# Side-chain swaps in a minibinder against a glutaredoxin family protein

The target was a glutaredoxin family protein from Paracoccaceae, possibly a single domain of it.

Target sequence: MSHSNVEIYTTPTCPDCATLKRWLAAQGVHYVERDLTNPRIAEEARRRTGLRVAPITLVDGKAIWGTAAQQLPRLRRLLAADHAF

Starting binder: SMARYVVAMLFQDGTEKTRIITAKSIDEALAIVLKEYKDLAKVRIRRVGEKRAHFYNVYEDEKGNLSGKARGVKPDPDQ

All structures and effects described here came from computation, and none was measured in an experiment.

## L10F

L10F was predicted to weaken binding relative to the starting design, which served as the first template. The swap put an aromatic ring in place of leucine on the binder's first strand. Neither sequence docked convincingly, so there were no reliable contacts to explain the difference.

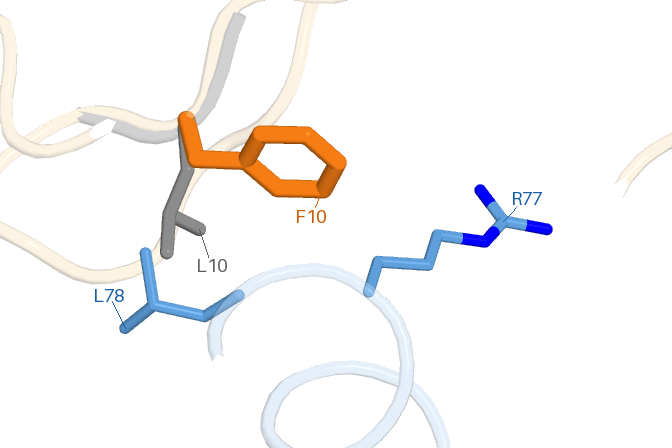
L10F near target Arg77 and Leu78, with the old binder overlaid on the new pose and the old side chain in gray, the new in orange and target residues in blue. Each close-up shows one of several predicted models, with close polar atoms joined by dashes; some don't hold up in repeat predictions, and the text doesn't count them.

## M9L

With M9L, predicted binding was essentially unchanged. Exchanging one hydrophobic side chain for another on the first strand left the binder's placement as uncertain as before, and the swap was not kept.

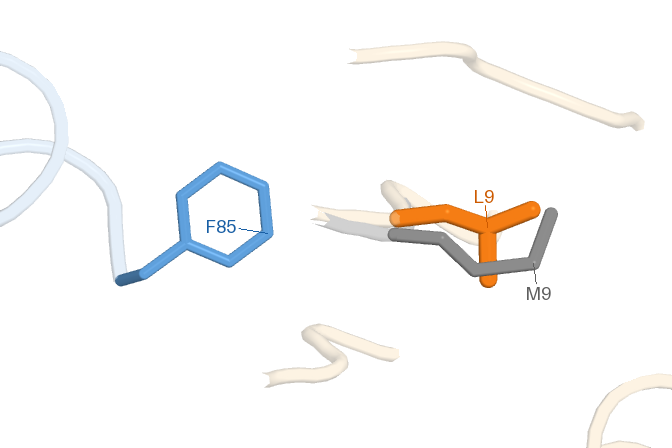
M9L and target Phe85.

## D13W

D13W was predicted to bind much more tightly. The binder now had a well-defined position, with Trp13, in the loop after its first strand, resting against target Arg74. A tryptophan ring offers arginine a broad surface to lie on, which may have helped it settle. This mutant became the template.

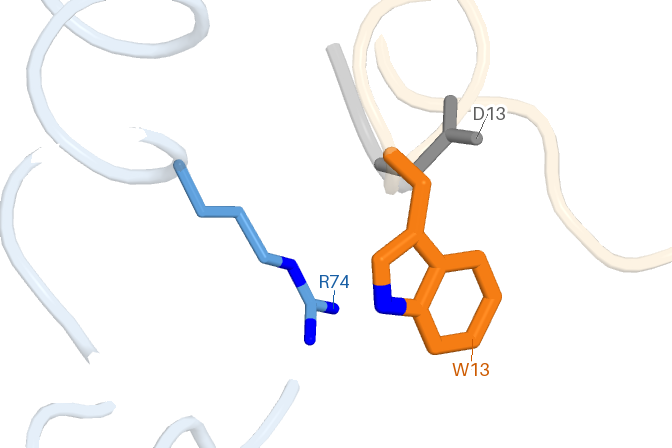
D13W beside target Arg74.

## A8I, M9E and K74E

Together, A8I, M9E and K74E were predicted to be very damaging, and the binder no longer docked reliably. In the template, binder Ala8 lay against target Phe85, Met9 grazed the same residue, and Lys74 had no consistent partner. Extra bulk or a negative charge near that ring may have been unwelcome, but the swaps' effects could not be separated.

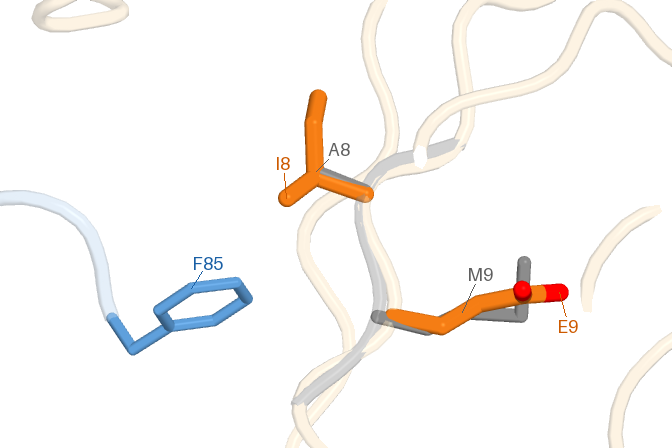
A8I and M9E near target Phe85, overlaid on the template's pose.

## N57L

On its own, N57L was predicted to weaken binding sharply. Asn57, on the binder's fourth strand, had hydrogen-bonded to target Ser4 and Asp60. Leucine is similar in size but has no polar side-chain atoms, so losing those bonds probably explained why the mutant had no dependable pose.

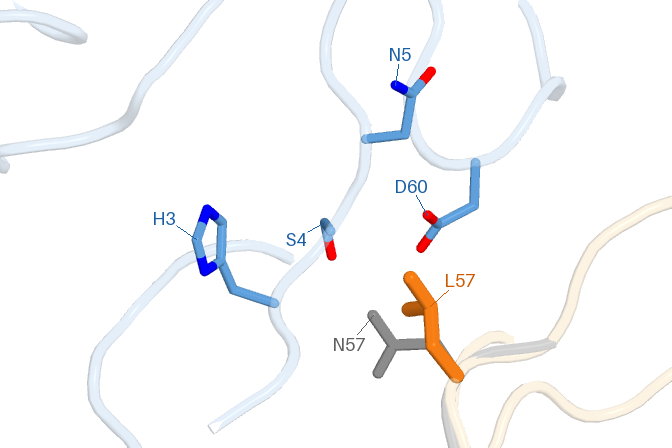
N57L overlaid on the template's pose, with target His3, Ser4, Asn5 and Asp60.

## E16I, R44K and P77G

The mutant carrying E16I, R44K and P77G was predicted to bind far more weakly, with no clear docking position. All three binder residues had touched the target's C-terminal region. Glu16 formed a salt bridge with Arg77 and leaned on Phe85, Arg44 hydrogen-bonded to the backbone of Ala84, and Pro77 sat against His83 and Ala84. Removing the acid, shortening the basic side chain or loosening the proline loop could each have contributed.

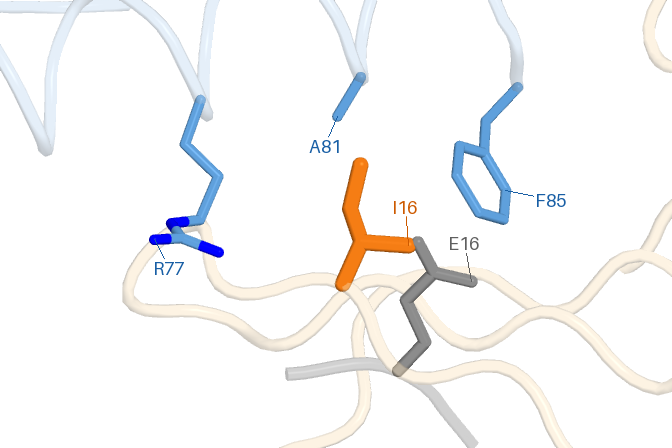
E16I with target Arg77, Ala81 and Phe85.

## M9F, K42E and R71A

A large loss of predicted binding followed M9F, K42E and R71A, and the pose became uncertain. Binder Lys42 had hydrogen-bonded to the backbone of target Leu78 and lain against Phe85, which Met9 only brushed. Binder Arg71 had touched target Ser2 and bonded to the Phe85 backbone. Neither glutamate nor alanine can donate a side-chain hydrogen bond to a carbonyl, a plausible cost, though no swap was isolated.

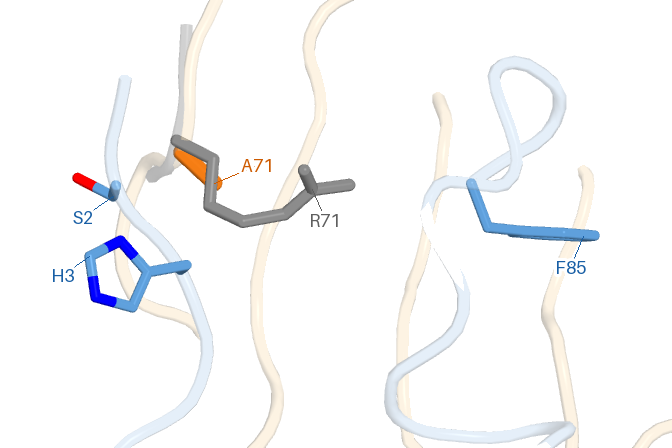
R71A overlaid on the template's pose, with target Ser2, His3 and Phe85.

## N57R, V58E and E62D

N57R, V58E and E62D were predicted to be strongly damaging as a set, leaving no trustworthy pose. Binder Asn57 was again replaced, this time by a residue perhaps too long to fit between target Ser4 and Asp60. Binder Val58, which skimmed Asp60, became a like-charged acid. Binder Glu62 had formed salt bridges with target Arg47 and Arg48, which the shorter aspartate might have struggled to reach.

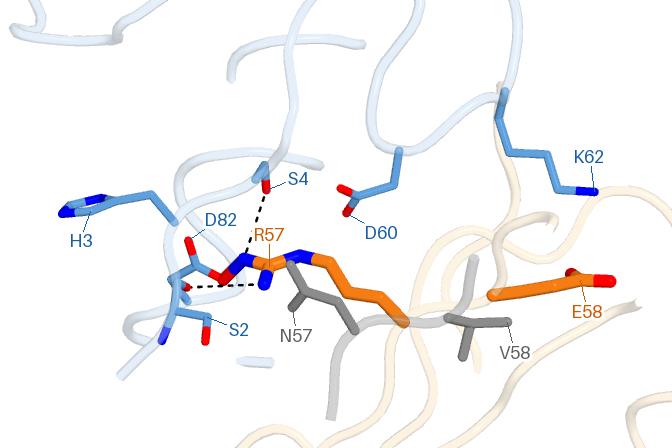
N57R and V58E with target Ser2, His3, Ser4, Asp60, Lys62 and Asp82.

## Q12D

Q12D was predicted to bind much more weakly. Locally it looked attractive: binder Asp12 kept the loop's contact with target Lys62 and its backbone hydrogen bond to target Arg74, while a salt bridge replaced glutamine's side-chain bond to that arginine.

Elsewhere, binder Glu60 gained packing against target Lys62, but binder Glu16 lost its salt bridge to Arg77, and Asn57 let go of Ser4 and Asp60. The new ion pair apparently came at the expense of the wider fit.

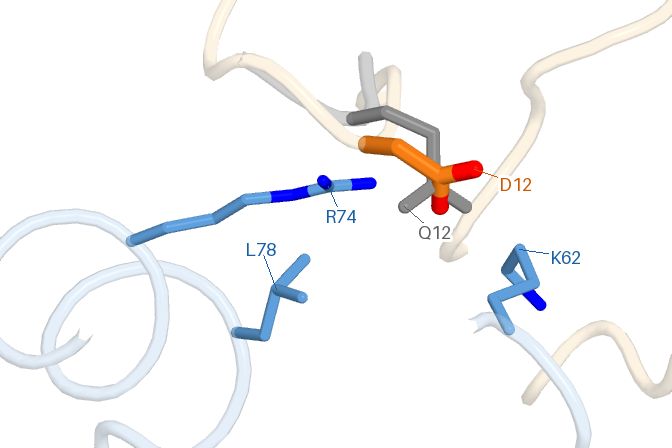
Q12D with target Lys62, Arg74 and Leu78.

## L10W

For L10W, the prediction was a steep drop in binding. Binder Leu10 had nestled against target Arg77 and Phe85, whereas the mutant could not be placed with confidence. Since phenylalanine had also fared worse here in the starting design, the space seemed poorly suited to an aromatic ring.

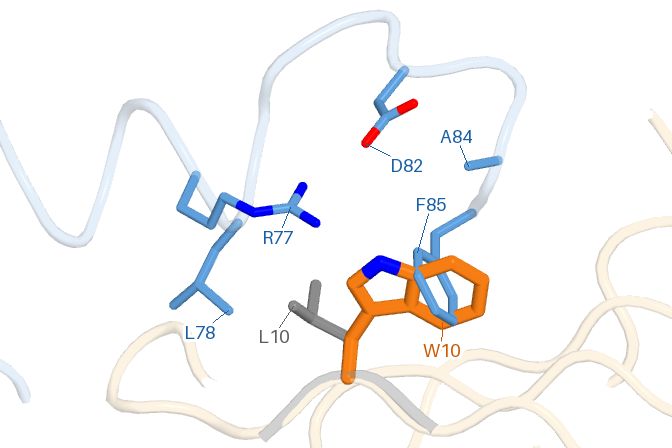
L10W overlaid on the template's pose, with target Arg77, Leu78, Asp82, Ala84 and Phe85.

## L10V, F11L and A41V

Combining L10V, F11L and A41V was predicted to weaken binding greatly, and no stable pose emerged. Valine may have been too short to reproduce binder Leu10's packing against target Arg77 and Phe85. Binder Phe11 and Ala41 had only glancing contact with target Leu78, so any harm from those swaps might have arisen within the binder's own sheet.

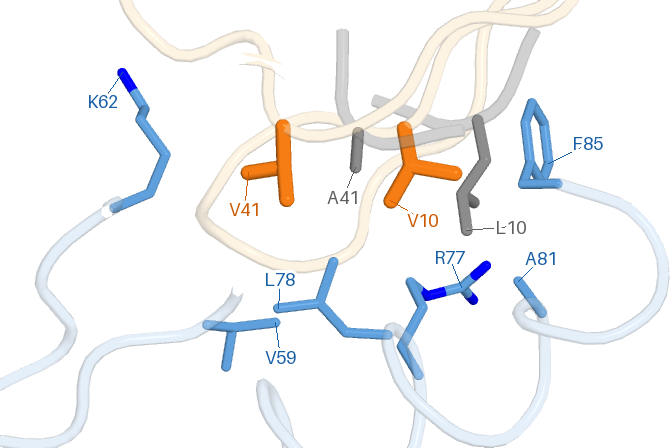
L10V and A41V with target Val59, Lys62, Arg77, Leu78, Ala81 and Phe85.

## L10M, Q12H and G14K

The L10M, Q12H and G14K mutant was also predicted to bind far more weakly and lacked a reliable pose. It altered both binder Leu10's packing and the side chain that Gln12 had used to hydrogen-bond to target Arg74. It also put a positive charge where binder Gly14 had lightly touched target Arg77. Repulsion there was possible, but so was a poor fit at either other position.

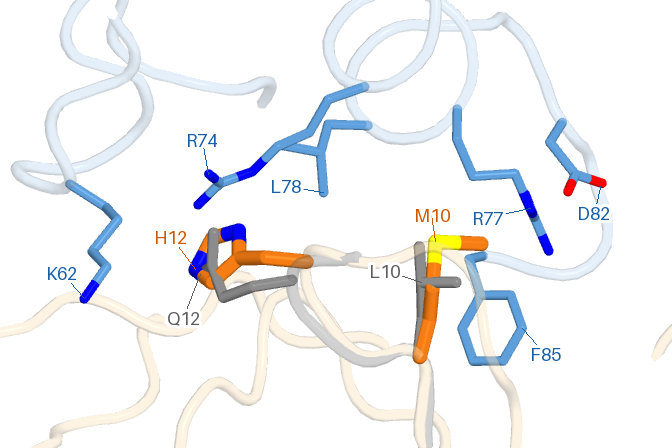
L10M and Q12H overlaid on the template's pose, with target Lys62, Arg74, Arg77, Leu78, Asp82 and Phe85.

## E60L, E62K and K74R

E60L, E62K and K74R were jointly predicted to strengthen binding. Binder Leu60 kept the backbone pairing with target Asp60 and traded glutamate's salt bridge to target Lys62 for packing against that lysine and Gly61. Binder Lys62 gave up the bridges to target Arg47 and Arg48 for one to Glu44. It still lay against Arg48, despite like charges there and at target Arg34.

Binder Arg74, unlike the unpartnered lysine before it, rested on target His83 and hydrogen-bonded to its backbone. Binder Gln12 shifted its hydrogen bonding from target Arg74 to the Lys62 backbone and joined Trp13 against Ile64, while binder Ala70 lost a backbone bond to Ser2. No single swap could be credited, and all three entered the template.

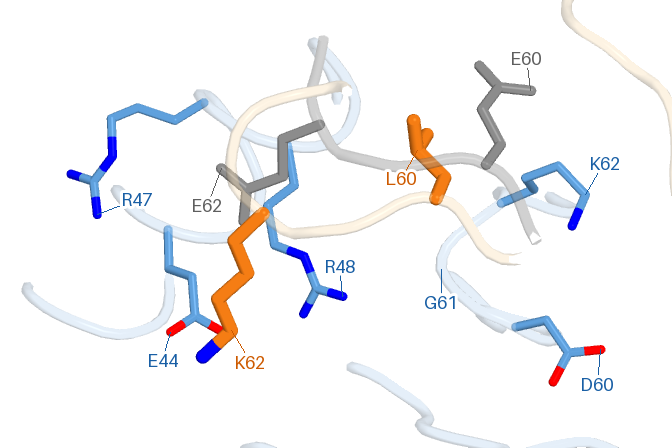
E60L and E62K with target Glu44, Arg47, Arg48, Asp60, Gly61 and Lys62.

## W13D, I20T and L40A

W13D, I20T and L40A were predicted to be advantageous. Binder Trp13 had packed against target Ile64, Trp65 and Arg74, with a backbone hydrogen bond to the last, whereas the restored aspartate only grazed Arg74. Binder position 20 had no steady partner either way, and position 40 stayed in faint contact with target Lys62.

Binder Leu10 gained packing against target Leu78, and Gln12 lost its contact with Ile64. These changes did not readily explain the gain, but the tryptophan was evidently dispensable in this background. The mutant became the template.

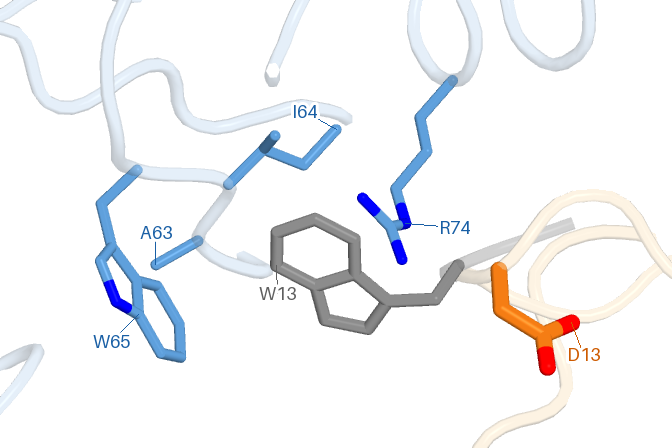
W13D with target Ala63, Ile64, Trp65 and Arg74.

## Y59K, K62D and R74Y

Predicted binding weakened with Y59K, K62D and R74Y. Binder Lys59 still lay against target Asp60, as tyrosine had. Binder Asp62 lost the salt bridge to Glu44 and only brushed Arg47 and Arg48, despite its complementary charge. Binder Tyr74 gave up His83 for a marginal touch on target Met1. The loss of long, basic side chains at 62 and 74 was a likely, though unisolated, cause.

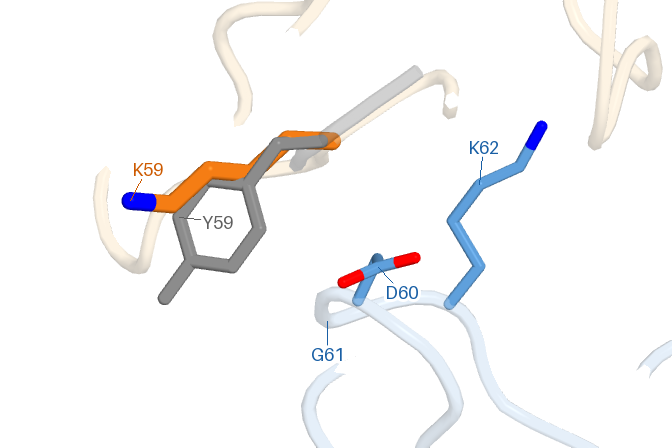
Y59K with target Asp60, Gly61 and Lys62.

## A40W, K62Y and R74N

A40W, K62Y and R74N were predicted to be severely damaging, and the docking became unreliable. Tyrosine could not keep binder Lys62's salt bridge to target Glu44, and asparagine probably lacked binder Arg74's reach to His83. Tryptophan also added considerable bulk at binder position 40, near target Lys62. Their individual shares remained unknown.

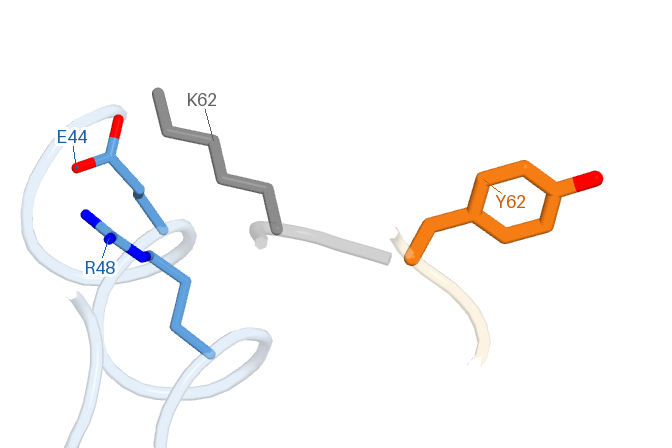
K62Y overlaid on the template's pose, with target Glu44 and Arg48.

## L10I, F11M and L60Y

With L10I, F11M and L60Y, the binder was predicted to bind far more weakly and had no settled pose. Isoleucine branches closer to the backbone than leucine, which may have spoiled binder position 10's fit against target Arg77, Leu78 and Phe85. Binder Phe11 had only skimmed Leu78. A ring at binder position 60 could equally have crowded the backbone pairing with target Asp60.

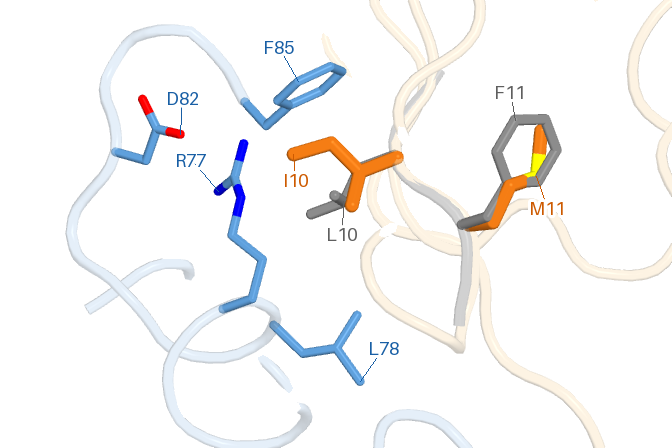
L10I and F11M overlaid on the template's pose, with target Arg77, Leu78, Asp82 and Phe85.

## G14A, K42A and V58H

G14A, K42A and V58H produced a large predicted weakening, again without a credible pose. Alanine could supply neither binder Lys42's hydrogen bond to the target Leu78 backbone nor its reach to Phe85. Histidine might have disturbed binder Val58's backbone bond to target Lys62. Gly14 had little contact with target Arg77, though it may have mattered for the binder's turn.

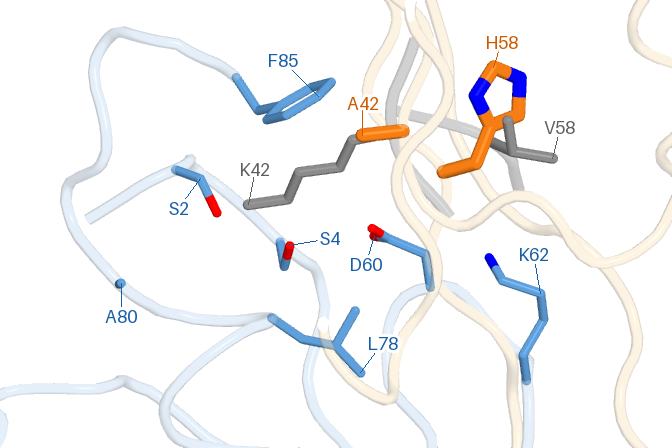
K42A and V58H overlaid on the template's pose, with target Ser2, Ser4, Asp60, Lys62, Leu78, Ala80 and Phe85.

## The resulting design

The best design came from the W13D, I20T and L40A mutant. It had a confidently modelled interface and was predicted to bind far more tightly than the start. With position 13 back to aspartate, its net swaps were I20T, L40A, E60L, E62K and K74R.

Final binder: SMARYVVAMLFQDGTEKTRTITAKSIDEALAIVLKEYKDAAKVRIRRVGEKRAHFYNVYLDKKGNLSGKARGVRPDPDQ

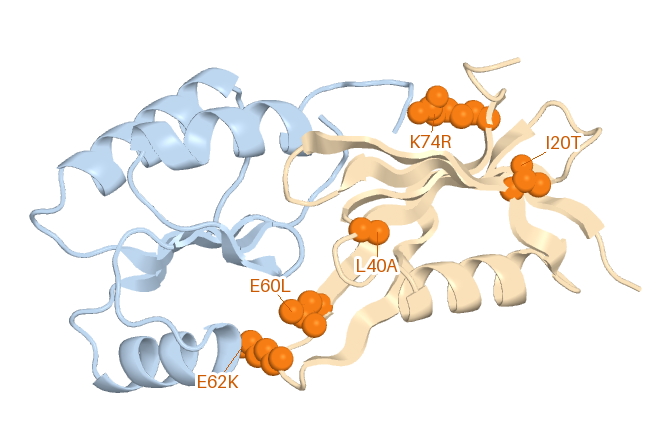
The final complex, with the target in pale blue, the binder in pale orange and side chains differing from the start as orange spheres.

## What this target wants from a binder

The predictions favored a binder sheet that cradled the target's C-terminal region. Binder Ala8, Leu10, Glu16, Lys42 and Phe55 surrounded target Phe85, with Leu10 also touching Arg77 and Leu78, and Glu16 pairing with Arg77. Leucine was preferred at position 10: aromatic rings fared worse alone, and other hydrophobic residues did so in combinations. Long, basic side chains at binder positions 42, 44, 71 and 74 hydrogen-bonded to the target backbone at Leu78, Ala84, His3 and His83, respectively, while binder Pro77 rested on Ala84.

Along the binder's fourth strand, the models favored a compact amide, Asn57, to meet target Ser4 and Asp60, with Val58 and Leu60 making backbone bonds to target Lys62 and Asp60. In the loops, they favored neutral Gln12 against target Lys62 and a lysine at binder position 62 reaching Glu44. Support for many of these choices came only from contacts and grouped swaps.

The clearest things to avoid, by these predictions, were an aromatic ring at binder position 10, leucine at 57 and aspartate at 12. A new salt bridge or a large packing residue was worth having only if the rest of the modelled interface benefited too.